Interviewer: A tryptophan sits among tyrosines in one loop of the target, a fucolectin-related protein from Elysia marginata, and a 92-residue minibinder rests against it.

The target sequence: MRLMIVTTNLALQLTWGQILENVALKKPALGDSMYSDTSVSQPRYAVDGRTLTDVWHYTCFHSSDYYWIYNPHWWIVDLLRDYTIWEVKITNRNIFPERLNNFTVDIFTGSQDPRTLPNWPNNYGTICHHQPTEDGPLASSETRTLPCASATFGRYVRVVKYGYTSLVMCEVGGCWLVASDR

The starting binder: GKEVLKVIKDAIEDTKDPDLKKLLKKLKKLMEKIVNNPNPSVDDYEKVDKVAKKIKKKFGDIKEVFKVLEIVEHFFEKNVDNPGFAEFIKKQ

Backbone model:
């Protein structure tokens, strides 16, 4: 019973009413670029609720190639109002999974489009999560839950990667606490 | 190393468009020089980049081309610390 209490603490929370809702689902999204001028790589595919991980199934955002300059690749979703975000879930592509590394998830509050802020996209919102190179990439087709360092209030969720290769994400969820059945 | 050349070879064999096939053959020859050279020059990388950009601009929405361009990018990512590539990046 003692060990069961520890192992069921998350289950007790779920049973007793903590519900995380993905508020990014089908929200307006943009990216810095698209790999080609095709319909296969659109930013909205990262928030369409489909977690298939082959880009050719029209389920992934894929930024442009050949960034031989060490530049940011970014993707951003407008949640349409402020939420307190507890975690972000990201689903990686099936091939070239090492590309999804050295990235930051940050959050911007207020109604101003963050793309109009000074130094975009090299500025920072409130950092939810940072995945440095030494922590390694997400694995092939992995959906990883990235807890925010602290519950983060904001309207815009951005993923920013610096590097020479594309930012590819097949799903991004922004999760906030909807209900506590306390 | 050899996987990038195989992907290009397969794309050449699968391609019906004669202009694309010609560009892919040129890309393959240029990539062979890089794969077989432990110390490729800036010029070697510039030649690949020029051909790859031309292929992408004209044929970039073809699945086999997308695949070829991505495998070339992946090869360069694995070799980013190569001195000739580092110099090529600085010139960009």
């Amino acid at each position: 019973m003692r060990l069961m209490i520890v192992t069921t603490n998350l289950a007790l929370q779920l049973t007793w009413g903590q519900i995380l809702e993905n508020v990014a689902l089908k929200k307006p999204a943009l990216g810095d670029s698209m790999y080609s001028d095709t319909s296969v790589s659109q930013p909205r595919y990262a928030v369409d609720g489909r977690t298939l991980t082959d880009v050719w199934h029209y389920t992934c955002f894929h930024s442009s190639d050949y960034y031989w300059i060490y530049n940011p690749h970014w993707w951003i979703v407008d949640l349409l109002r402020d939420y307190t975000i507890w975690e972000v879930k990201i689903t990686n592509r099936n091939i070239f999974p090492e590309r999804l590394n050295n990235f930051t998830v940050d959050i911007f509050t207020g109604s101003q489009d963050p793309r109009t802020l000074p130094n975009w996209p090299n500025n920072y919102g409130t950092i939810c999560h940072h995945q440095p190179t030494e922590d390694g990439p997400l694995a092939s087709s992995e959906t990883r839950t990235l807890p925010c360092a602290s519950a983060t209030f904001g309207r815009y969720v951005r993923v920013v990667k610096y590097g020479y290769t594309s930012l590819v994400m097949c799903e991004v969820g922004g999760c906030w606490l909807v209900a506590s059945d306390r | 190393g050899k996987e990038v050349l195989k992907v290009i070879k397969d794309a050449i064999e699968d391609t019906k468009d004669p202009d694309l096939k010609k560009l892919l053959k040129k890309l393959k020859k240029l990539m062979e020089k890089i794969v077989n050279n432990p110390n490729p020059s800036v010029d070697d990388y510039e030649k690949v980049d020029k051909v790859a950009k031309k292929i992408k601009k004209k044929f970039g929405d073809i699945k086999e081309v997308f695949k070829v361009l991505e495998i070339v990018e992946h090869f360069f990512e694995k070799n980013v610390d190569n001195p000739g590539f580092a110099e090529f990046i600085k010139k960009q």

How do they meet?

Designer: That tryptophan, Trp68, touches the binder's fourth and fifth helices. The fourth also crosses the target's Tyr35, Trp56, Phe96 and Arg99. Every structure and outcome here is computed by a predictive model, not measured.

Interviewer: Take the binder candidate L69A+E77R+K78R. Leu69 grazes the target's Tyr35, Glu77 touches its Thr165 near the like-charged Glu98, and Lys78 brushes Glu98.

Designer: This is expected to reduce affinity greatly. No reliable pose emerges, so the contacts offer no explanation.

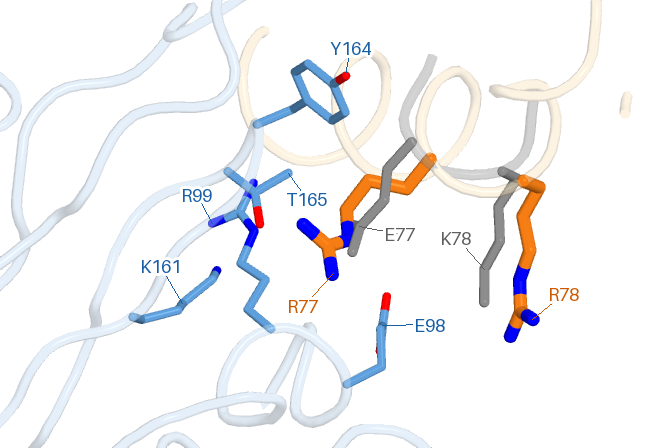
E77R and K78R overlaid on the earlier pose near target Glu98, Arg99 and Thr165, with old side chains gray, new ones orange and target residues blue. The close-ups each come from a single predicted structure, whose polar contacts are dashed; the description keeps to bonds found in a majority of the models.

Interviewer: And I89F? The fifth helix's Ile89 lies against target Tyr164.

Designer: Predicted affinity is essentially unchanged, so Ile89 stays. The ring reaches both Tyr66 and Tyr164 on the target, but binder Phe76 and Phe85 leave Trp68, perhaps cancelling the gain.

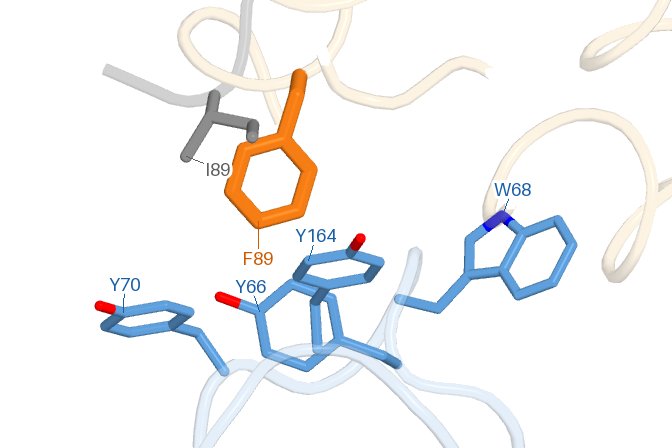
I89F with target Tyr66, Trp68 and Tyr164.

Interviewer: What about A52L+E70D+E77T? Ala52 has no consistent contact, and Glu77 touches target Thr165. Glu70 hydrogen-bonds to the target's His62, touches Phe96, and forms salt bridges with Arg93 and Arg99.

Designer: By the model, it is less likely to bind, and its placement is uncertain. The shorter aspartate may not reach both arginines, though any of the mutations could be responsible.

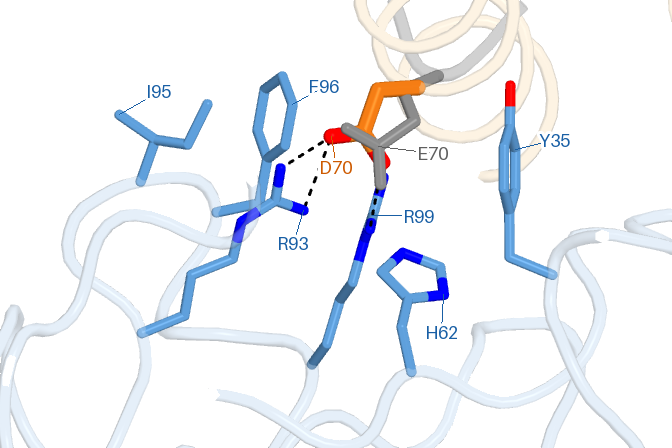
E70D with target His62, Arg93 and Arg99.

Interviewer: K78E+I89Q changes the lysine brushing target Glu98 and the isoleucine against Tyr164.

Designer: Affinity is expected to fall, with no dependable pose. Charge repulsion from Glu98 or lost hydrophobic packing could contribute.

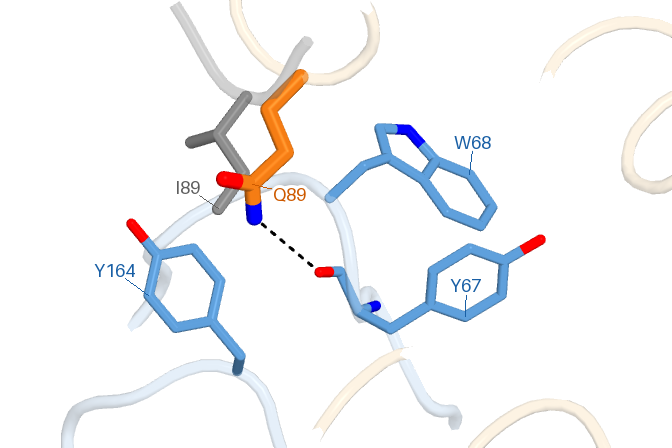
I89Q with target Tyr67, Trp68 and Tyr164.

Interviewer: How does H74K fare? His74, on the fourth helix, rests on target Phe96 and hydrogen-bonds to Glu98.

Designer: It is far less likely to bind, by the model, which cannot settle on a pose. Lysine could complement Glu98, but presumably cannot replace a flat ring that both packs and hydrogen-bonds.

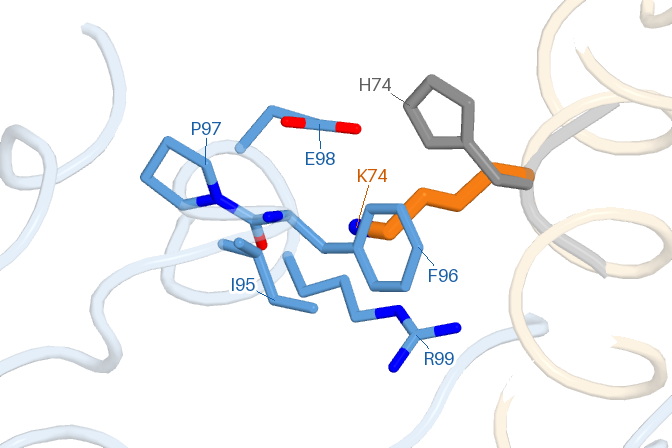
H74K overlaid on the earlier pose near target Phe96 and Glu98.

Interviewer: Consider F66I+I71M+F88Y. Phe66 contacts the target's Tyr35, Trp56 and His62, Ile71 its Phe96, and Phe88 its Trp68.

Designer: Together they are expected to reduce affinity, and the pose is unresolved. Removing a ring from among aromatic neighbors is one possible cause.

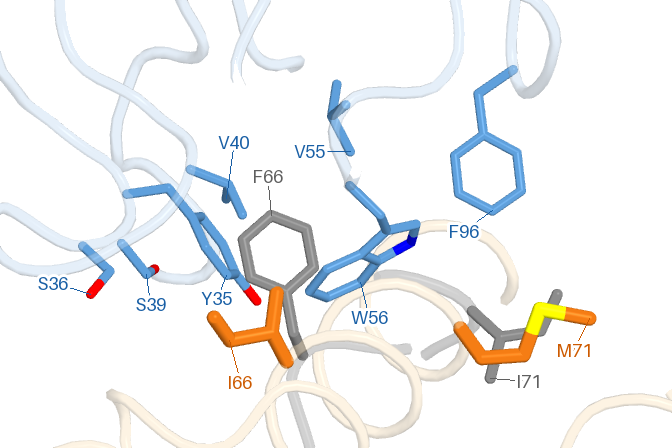
F66I and I71M with target Tyr35, Trp56 and Phe96.

Interviewer: And D49H+I71Y+V80L? Asp49, on the third helix, skims target Trp68, Ile71 touches Phe96, and the loop residue Val80 has no regular partner.

Designer: This candidate is expected to enhance affinity and becomes the running best. His49 hydrogen-bonds to target Tyr67 and packs against it and Trp68, Tyr71 keeps Phe96, and Leu80 reaches Tyr164. Some contacts elsewhere lapse, but larger side chains may cover these aromatic surfaces better. No single mutation can take the credit.

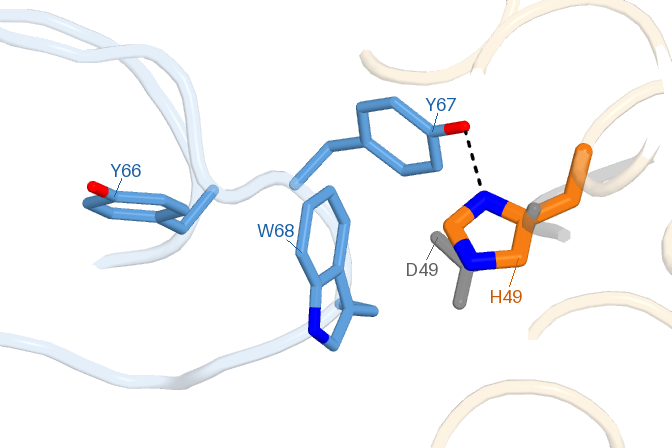
D49H with target Tyr66, Tyr67 and Trp68.

Interviewer: On that background, E77Q+F88Y+I89H? Glu77 now pairs with target Arg99, near Asp65 and Thr165. Phe88 touches target Tyr67, and Ile89 touches Trp68 and Tyr164.

Designer: The model makes it less likely to bind. Tyr88 shifts to target Trp68, and His89 hydrogen-bonds to that residue's backbone. But Gln77 loses the salt bridge, and hydrogen bonds to target Tyr35 and Tyr67 disappear, which may outweigh the gains.

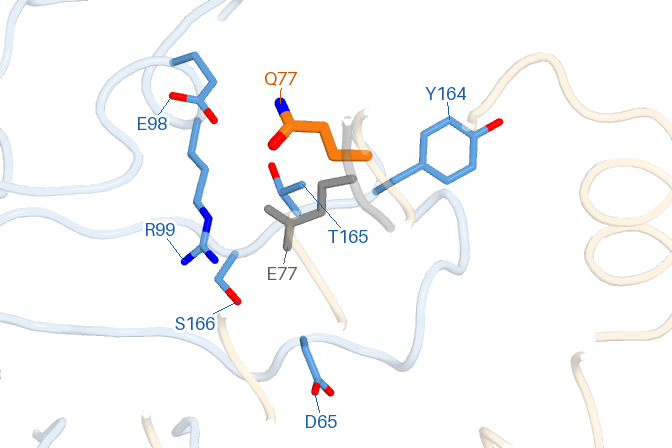
E77Q with target Asp65, Arg99 and Thr165.

Interviewer: What happens with F66R+E77D? Phe66 sits against the target's Tyr35, Val40 and Trp56, while Glu77 pairs with its Arg99.

Designer: A large drop in affinity is expected, and no convincing pose forms. Arginine may suit that hydrophobic patch poorly, and aspartate may fall short of Arg99.

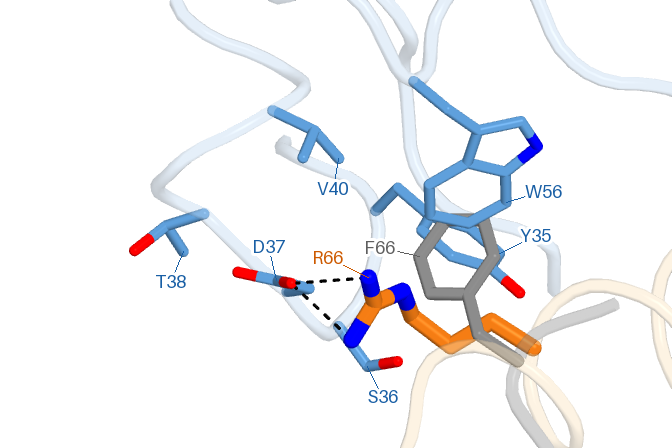
F66R with target Tyr35, Val40 and Trp56.

Interviewer: Now K63M+Y71R+E77R, all on the fourth helix. The old residues touch target Trp56, Phe96 and Arg99, respectively.

Designer: Binding becomes far less likely, by the model, with no trustworthy placement. Arg77 could repel target Arg99, but the three effects cannot be separated.

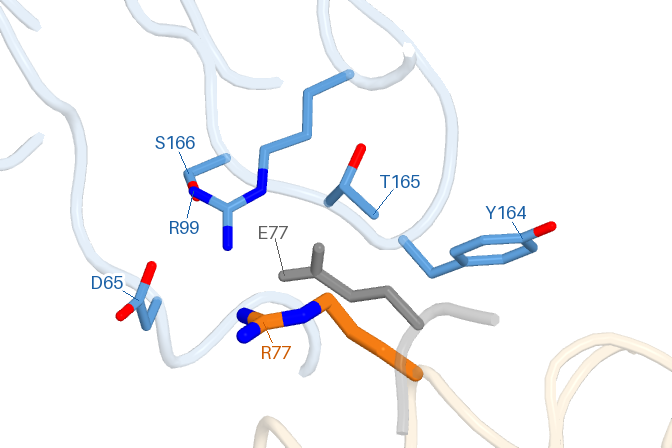
E77R with target Asp65, Arg99 and Thr165.

Interviewer: What of F85M, where the fifth helix's Phe85 leans on target Tyr67?

Designer: It is expected to enhance affinity, so it joins the running best. Met85 packs against target Trp68 instead. A flexible hydrophobic chain may fit that broad ring more easily than a rigid phenyl group.

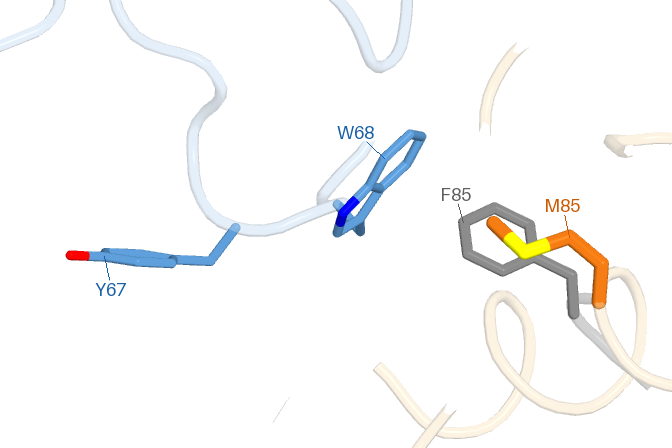
F85M with target Tyr67 and Trp68.

Interviewer: And L80I? Leu80 currently just grazes target Trp68.

Designer: Expected affinity goes down. Ile80 touches target Tyr164, while binder Asp61 approaches the target's like-charged Asp37. That repulsion might matter, but the contacts give no clear explanation.

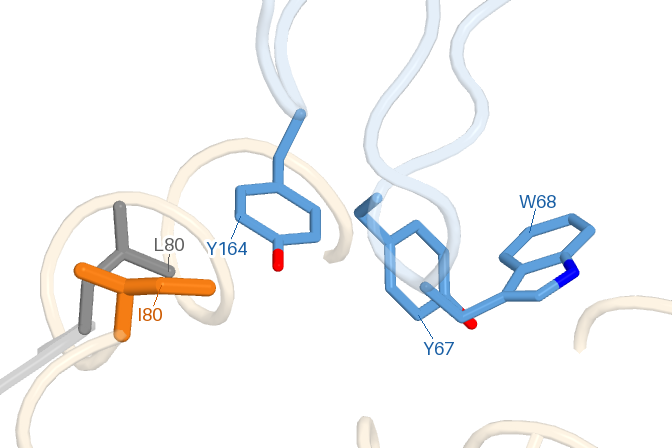
L80I with target Tyr67, Trp68 and Tyr164.

Interviewer: Consider E70A. Glu70 bridges target Arg93 and Arg99, hydrogen-bonds to His62, and touches Tyr35 and Phe96.

Designer: That mutation is expected to reduce affinity sharply. Alanine only skims target Phe96 and Arg99, and several distant contacts vanish too. With both salt bridges and the hydrogen bond gone, the helix probably loses an anchor.

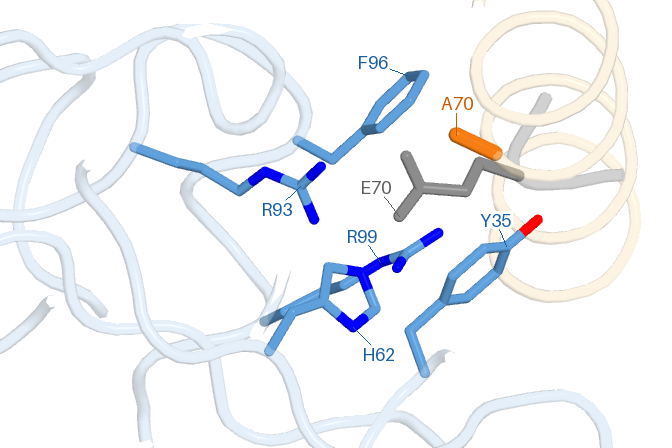
E70A with target His62, Arg93 and Arg99.

Interviewer: How about K63M+E73K? Lys63 touches target Trp56. Glu73 hydrogen-bonds to target Tyr35, touches Trp68 and pairs with Arg99, but lies near the acidic Asp65.

Designer: By the model, this is more likely to bind, and it becomes the running best. Met63 spreads across the target's Val40, Trp56 and Tyr58. Lys73 gives up the salt bridge but packs against Asp65 and Trp68 and hydrogen-bonds to Tyr164's backbone. Wider packing and relieved repulsion may both help. K63M also appeared in a losing candidate, so its own contribution is unclear.

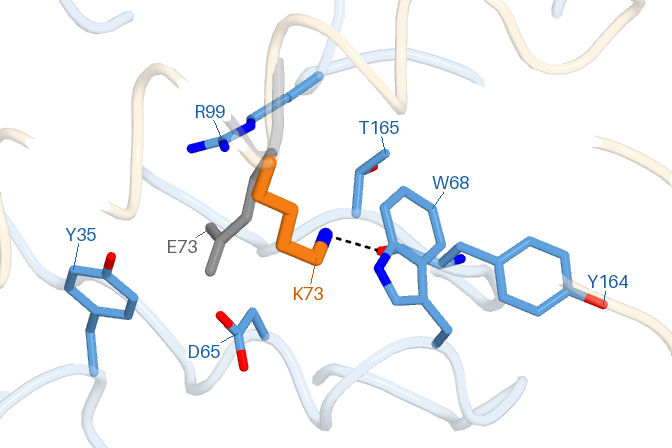
E73K with target Asp65, Trp68 and Tyr164.

Interviewer: And K56F? Lys56, on the third helix, now rests on target Tyr67.

Designer: Expect a steep loss of predicted affinity, so Lys56 stays. Phe56 moves to the target's Tyr35 and Tyr66, while binder His49 leaves Tyr67 and His74 stops packing against Glu98. The bulky ring may disturb how the neighboring helices sit.

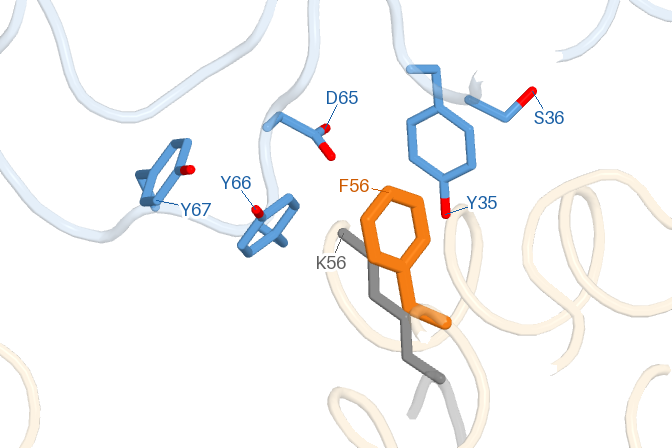
K56F with target Tyr35, Tyr66 and Tyr67.

Interviewer: Which design is best overall?

Designer: The one carrying D49H+K63M+I71Y+E73K+V80L+F85M. By the model, it is far more likely to bind than the start, and its interface is confidently predicted.

Its sequence: GKEVLKVIKDAIEDTKDPDLKKLLKKLKKLMEKIVNNPNPSVDDYEKVHKVAKKIKKKFGDIMEVFKVLEYVKHFFEKNLDNPGMAEFIKKQ

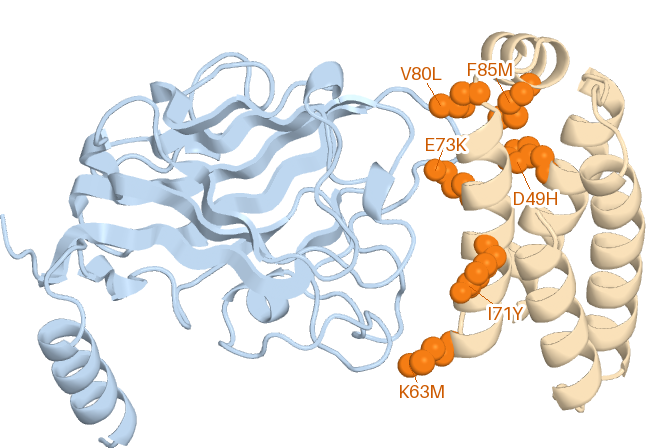
The final complex, with the target pale blue, the binder pale orange and side chains differing from the start as orange spheres.

Interviewer: So what does this target want from a binder?

Designer: The predictions favor a polar anchor surrounded by aromatic and hydrophobic packing. Single mutations give the clearest evidence: Glu70 for the target's Arg93, Arg99 and His62, His74 for its Phe96 and Glu98, Lys56 by its Tyr67, flexible Met85 on its Trp68, and leucine over isoleucine at binder position 80.

Combined mutations more tentatively favor Met63 and Phe66 at the target's Trp56, Tyr71 on its Phe96, His49 on its Tyr67, and Lys73 near its Asp65. Binder position 89, beside target Tyr164, accepts isoleucine or phenylalanine.

The predictions argue against trimming the binder's Glu70, swapping its His74 for lysine, or putting phenylalanine at 56. Every candidate replacing its Phe66 or Glu77 also fares worse, though always alongside other mutations.